The target is an ankyrin domain-containing protein from Campylobacterales.

Target sequence: MSNNHLLNKNLNQQIVANIFSSLVNSEKWNMLLEMFRLKILDINAKDFNGKNALYWAITKNKLEIIKELIALGIKTEVSPNFSAMNYAVYLDNTKVLKCLKNCGLNINEIDDINSTPLIYALLYNKQNSIKYLIENGADLEHEDFLGNSAKNLAHFLKNDYLIKKFQ

Starting binder sequence: DDEEFEEIRERIYEVFQVQLEQLNERFEDKLEKVLKDKGLSKEEKKKLFRKALRDYQKQYERLQRAFLRRLDKLEELQ

Structure prediction before any mutation:
Amino acid sequence: MSNNHLLNKNLNQQIVANIFSSLVNSEKWNMLLEMFRLKILDINAKDFNGKNALYWAITKNKLEIIKELIALGIKTEVSPNFSAMNYAVYLDNTKVLKCLKNCGLNINEIDDINSTPLIYALLYNKQNSIKYLIENGADLEHEDFLGNSAKNLAHFLKNDYLIKKFQ
Amino acid sequence: DDEEFEEIRERIYEVFQVQLEQLNERFEDKLEKVLKDKGLSKEEKKKLFRKALRDYQKQYERLQRAFLRRLDKLEELQ
């Protein structure tokens, strides 16, 4: 079996993923940002698992790098069908949530099933994110395509904090 | 036998990983020198980064071709 044909077909993707991963793992963020600014590497470069630089900046809690990446215009879909805001909710990282909001991201953003960060915070049972989102204007009445809202999910999931907010 | 085959296979992977790490370090060292050179214009930095990337691509292709060829040769021994 010869793998040289397959390698030539995917070589640029492997090179990009390797350089990108090496810079992220060694935390050479300033070098990575300069490659993006000079357009040597595409701002939306992805590692082998489809994760972009914003995913990893969030994972490693690099707030200033998050700000710079967004200012450079990186896609806020950090992985296929997975937004930066929802990833911060998954991690229950309210410092990142605040950082993303301050960079202009919408805490009431909707996805392909009309769901919101607050709906996901409830489904993932992420208490710090629930409190942060409600305190910063998350829509309690918005319904996804299945009719789920923070309001009706609070009762279904027996979330005492939210139930008190509706009283 | 199967145990010796797997040991050789793992060594081929380890050699590739070490060579790739060394390639990455040399590339990053070249870029670091460019970033530290305050006398370079934006256009000069871009040109030097592009050259470093082209050299990297050539070396990466050589490493990967050798790695896969070593695996192919090992598979032929079974």

All structures and binding effects here come from computation rather than measurement.

## Mutant 1

The binder's Leu35 rests on target Met31 and Glu34, while its Lys46 grazes target Leu38 and Ile40. What does Leu35→Arg/Lys46→Arg do?

The mutant is less likely to bind, by the model, and is dropped. It has no reliable pose. A charge beside target Met31 may be unwelcome, but either mutation could be responsible.

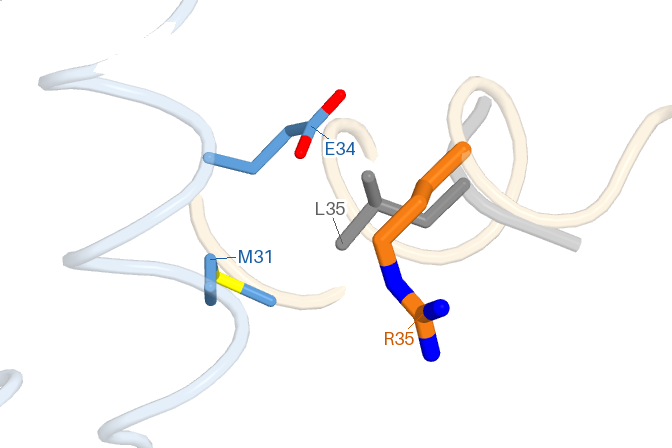
Leu35→Arg, overlaid on the earlier pose near target Met31 and Glu34, with the old side chain gray, the new one orange and target residues blue. Dashes in these pictures mark polar contacts in a single prediction; a bond that most other predictions lack is treated as absent in the text.

## Mutant 2

The binder's Phe49 lies against target Glu34, Met35, Leu38 and Ile40. How does Phe49→Met fare?

Predicted binding is about the same, and Phe49 stays. Methionine touches only target Met35 and Ile40, and binder Lys45 loses its salt bridge to target Glu34. Covering those two hydrophobic residues may be enough.

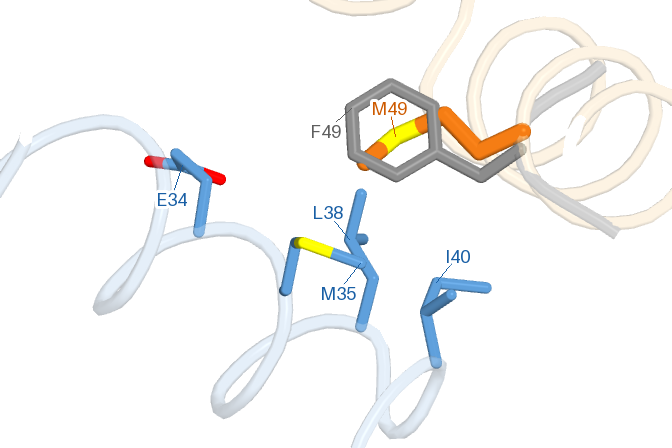
Phe49→Met with target Glu34, Met35, Leu38 and Ile40.

## Mutant 3

The binder's Phe27 packs against target Ile19 and Met35. What follows from Phe27→Tyr?

The model finds binding less likely and cannot place the mutant with confidence, so Phe27 stays. The added hydroxyl probably crowds this nonpolar spot or lacks a hydrogen-bond partner there.

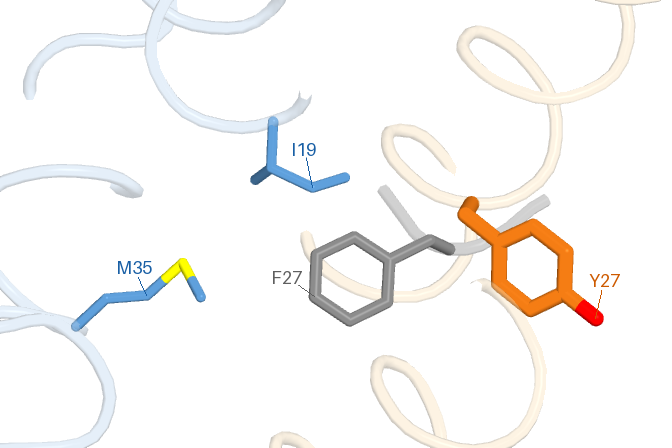
Phe27→Tyr with target Ile19 and Met35.

## Mutant 4

The binder's Tyr56 sits on target Ile15 and Ile19 and hydrogen-bonds to target Asn18. What about Tyr56→Phe?

This mutant is more likely to bind, by the model, and becomes the best design so far. Phe56 keeps both isoleucine contacts without the hydrogen bond. Burying a hydroxyl beside this greasy patch may cost more than the bond repays.

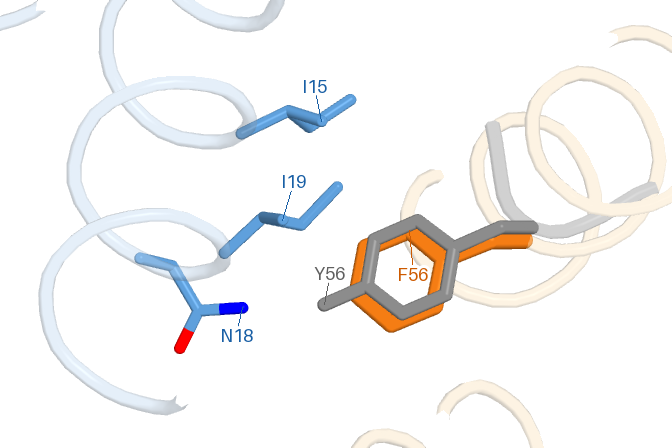
Tyr56→Phe with target Ile15, Asn18 and Ile19.

## Mutant 5

Binder Leu35 touches target Met31 and Glu34, and binder Lys42 touches target Leu38. What comes of Leu35→Met/Lys42→Arg?

The predicted chance of binding rises, and both mutations are carried forward. The new methionine meets target Asn30 and Met31. Arg42 keeps the Leu38 contact and hydrogen-bonds to the backbone of target Arg37, while binder Lys45 and Tyr60 gain packing. Methionine's flexibility or arginine's reach could account for the gain.

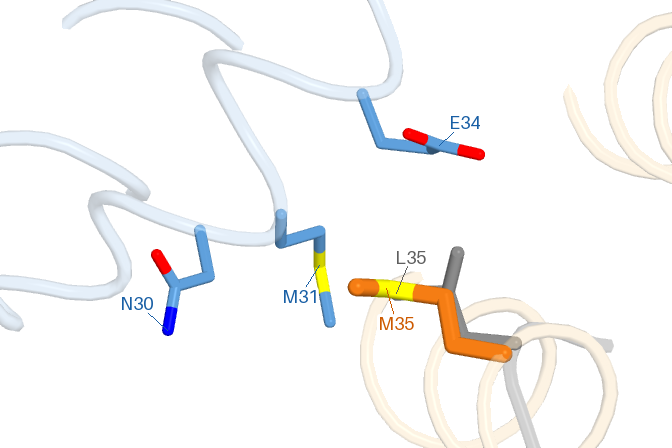
Leu35→Met with target Asn30, Met31 and Glu34.

## Mutant 6

Binder Arg9 has no lasting target contact, and binder Phe56 covers target Ile15 and Ile19. How does Arg9→Glu/Phe56→His compare?

By the model, it is less likely to bind than the best design so far, and it is set aside. Glu9 stays clear of the target, and His56 touches only Ile19. Binder Tyr60 gains contact with target Asn18 but loses a hydrogen bond to target Gln14. The smaller, more polar ring is the likelier cause.

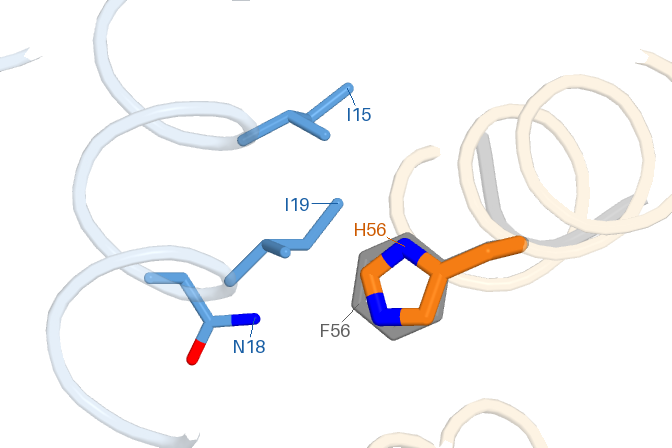
Phe56→His with target Ile15, Asn18 and Ile19.

## Mutant 7

Binder Leu31 contacts target Met31 and Met35, binder Leu53 contacts target Ile40, and binder Phe67 has no steady partner. What does Leu31→Val/Leu53→Val/Phe67→Tyr bring?

Binding becomes far less likely in the model, and none of the three is kept. Val31 reaches only target Met31, Val53 shifts to target Ile19, and Tyr67 remains out of contact. Binder Glu28 also loses its salt bridge to target Lys28. The shorter valines probably leave the interface underfilled.

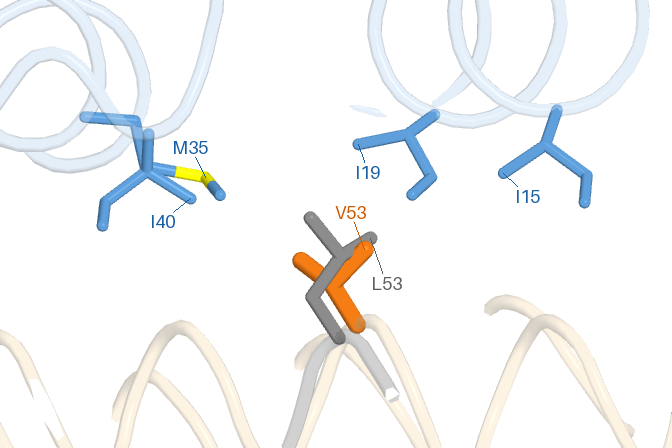
Leu53→Val with target Ile15, Ile19, Met35 and Ile40.

## Mutant 8

Binder Gln57 touches target Ile15, binder Gln64 hydrogen-bonds to target Gln14, and binder Arg9 lacks a steady contact. What is the effect of Arg9→Glu/Gln57→Glu/Gln64→Tyr?

The model rates this mutant more likely to bind, making it the best design so far. Tyr64 keeps the hydrogen bond and adds packing on target Leu11 and Gln14, while Glu9 and Glu57 leave contacts unchanged. The ring's extra coverage is a plausible reason, though the altered charges may contribute.

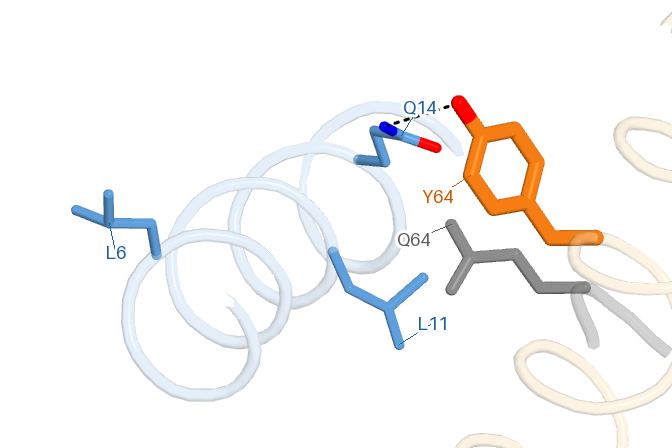
Gln64→Tyr with target Leu6, Leu11 and Gln14.

## Mutant 9

Binder Glu28 hydrogen-bonds to target Ser22, pairs with target Lys28 and touches target Leu23 and Met31. Binder Glu61 touches target Leu11, and binder Lys51 has no regular partner. How does Glu28→Ile/Lys51→Arg/Glu61→Arg turn out?

It is about as likely to bind, by the model, and is not adopted. Ile28 packs on the same four residues, and Arg61 adds a hydrogen bond to target Asn12. Binder Tyr13 and Phe16 also reach the target's N-terminal stretch. These extra contacts bring no evident net gain.

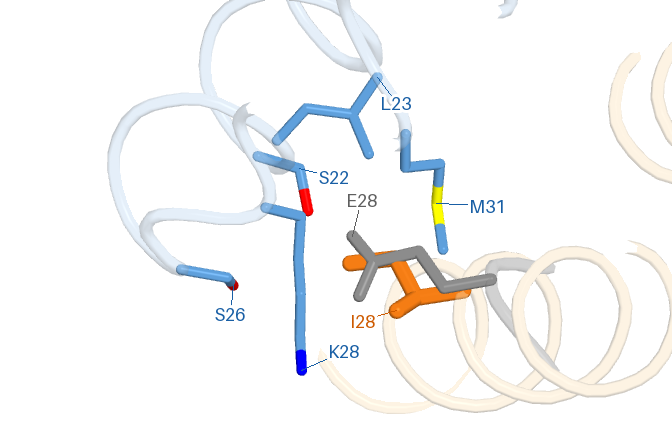
Glu28→Ile with target Ser22, Leu23, Lys28 and Met31.

## Mutant 10

Binder Glu28 still has its polar links to target Ser22 and Lys28. What does Glu28→Ile do alone?

The prediction hardly moves, so Glu28 remains. Isoleucine packs on target Ser22, Leu23, Lys28 and Met31, and binder Glu32 takes over the salt bridge. Together these may offset the lost bonds.

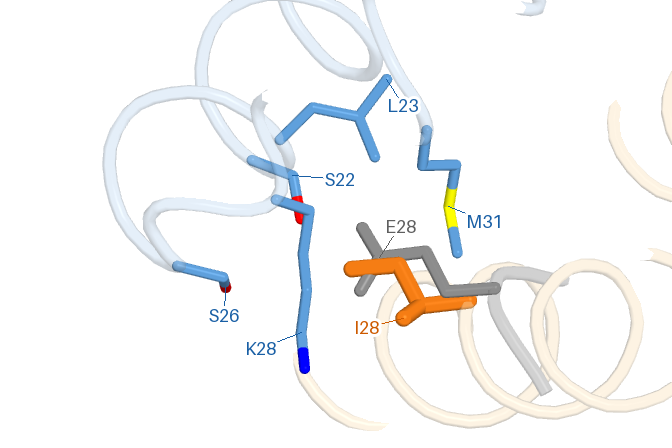
Glu28→Ile with target Ser22, Leu23, Lys28 and Met31.

## Mutant 11

The binder's Phe67 makes no steady target contact. What happens with Phe67→Tyr alone?

The modelled chance of binding is essentially unchanged, and Phe67 stays. Tyrosine makes no steady contact either, which points to the valines as the trouble in mutant 7.

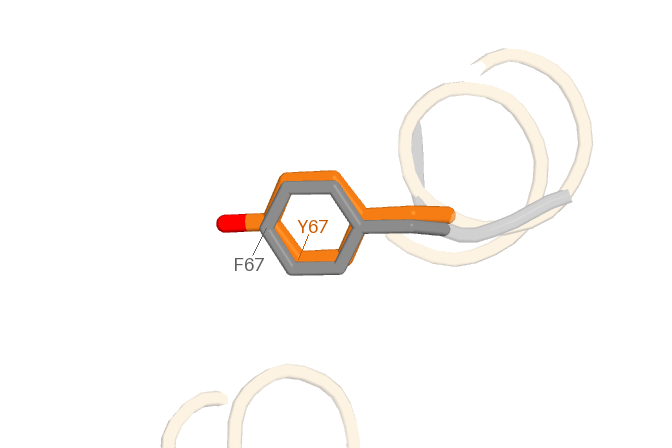
Phe67→Tyr, with no target residue near enough to draw.

## Mutant 12

Binder Tyr13 has no lasting target contact, and binder Glu32 just brushes target Met31. Where does Tyr13→Phe/Glu32→Asp lead?

The model sees binding as neither more nor less likely, and the pair is left behind. Contacts are unchanged, as might be expected of conservative swaps at the interface's margin.

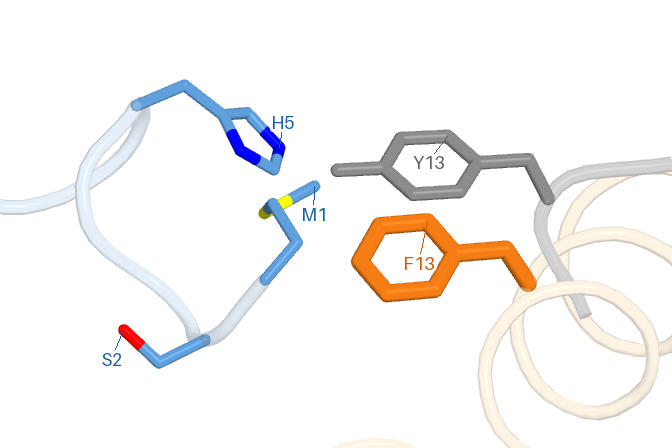
Tyr13→Phe with target Met1, Ser2 and His5.

## Mutant 13

Binder Phe56 rests on target Ile15 and Ile19, while binder Tyr13 has no steady partner. What about Tyr13→Phe/Phe56→His?

This one is less likely to bind, by the model, and is discarded. His56 again loses target Ile15, and Phe13 gains no contact. Two setbacks sharing histidine suggest that this site prefers a nonpolar ring.

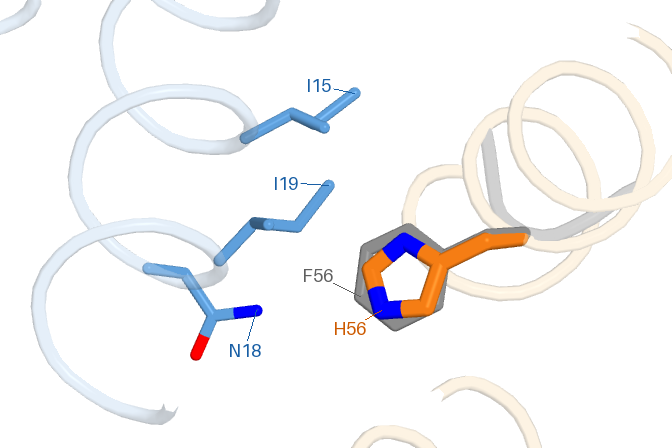
Phe56→His with target Ile15, Asn18 and Ile19.

## Mutant 14

Binder Phe27 packs on target Ile19 and Met35, binder Met35 on target Asn30 and Met31, and binder Glu57 on target Ile15. How does Phe27→Glu/Met35→Phe/Glu57→Ile fare?

The predicted likelihood of binding falls sharply, and nothing is carried forward. Glu27 only skims target Ile19, Phe35 adds target Glu34, and Ile57 keeps target Ile15. Binder Arg42 loses its backbone hydrogen bond. A charge replacing the ring at 27 is the chief suspect, though the others may share the blame.

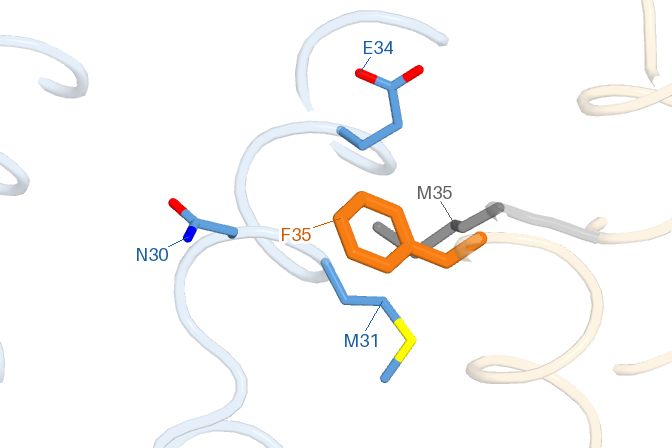
Met35→Phe with target Asn30, Met31 and Glu34.

## Mutant 15

Binder Leu20 leans on target Asn18, and binder Gly39 lies in a loop with no steady target contact. What results from Leu20→Ile/Gly39→Ser?

By the model, the mutant is more likely to bind, and it becomes the best design so far. Ile20 hardly touches Asn18, and Ser39 gains no partner. Binder Leu53 picks up target Ile40 and binder Tyr60 picks up Asn18, while binder Tyr64 loses its hydrogen bond. The contacts do not clearly explain the gain.

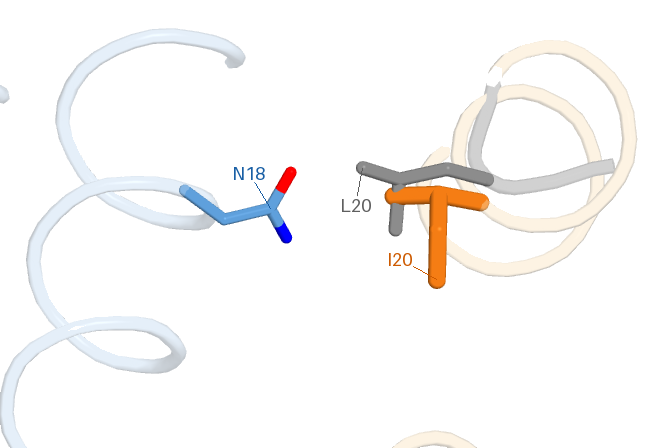
Leu20→Ile with target Asn18.

## Mutant 16

Binder Leu53 packs against target Ile40, and binder Glu10 has no steady contact. What does Glu10→Gln/Leu53→Val do?

The model judges binding less likely, so neither is kept. Gln10 stays out of contact, Val53 only grazes target Met35 and Ile40, and binder Phe27 and Leu31 both lose target Met35. As in mutant 7, the shorter side chain may loosen the hydrophobic cluster.

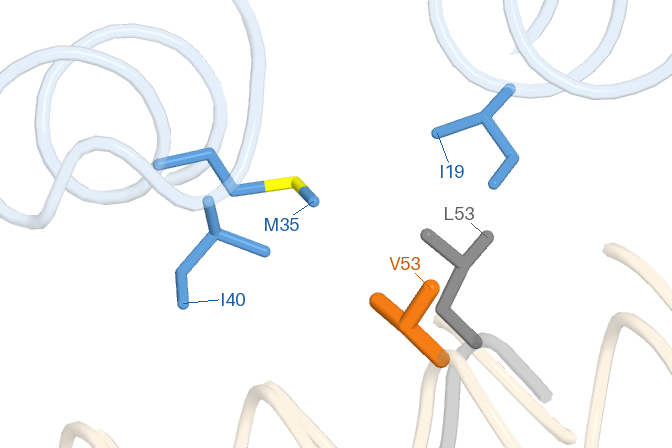
Leu53→Val with target Ile19, Met35 and Ile40.

## What this target wants

The best design overall is mutant 15, which carries Arg9→Glu/Leu20→Ile/Leu35→Met/Gly39→Ser/Lys42→Arg/Tyr56→Phe/Gln57→Glu/Gln64→Tyr. By the model, it is far more likely to bind than the starting design, and its interface is predicted with confidence.

Final binder sequence: DDEEFEEIEERIYEVFQVQIEQLNERFEDKLEKVMKDKSLSREEKKKLFRKALRDFEKQYERLYRAFLRRLDKLEELQ

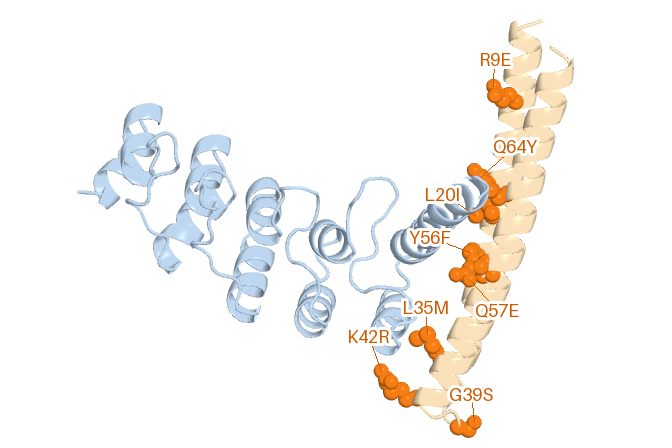
The final complex, with the target pale blue, the binder pale orange and side chains that differ from the start as orange spheres.

The predictions favor nonpolar cover for target Ile15, Ile19, Met31, Met35, Leu38 and Ile40. On the binder, that means phenylalanine at 27 and 56, leucine at 31 and 53, and phenylalanine or methionine at 49. Binder tyrosines at 60 and 64 cover target Leu11 and Gln14, and binder Met35 with Arg42 suits the other end, although the mutations at 35, 42 and 64 are only tested in combination.

Binder Asn24, Glu28 and Lys45 supply polar links to target Asn18, Ser22, Lys28 and Glu34, but position 28 also accepts isoleucine. The predictions argue against hydroxyls at binder positions 27 and 56 and, less directly, against histidine at 56, charges at 27 or 35, and shortening the leucines at 31 and 53.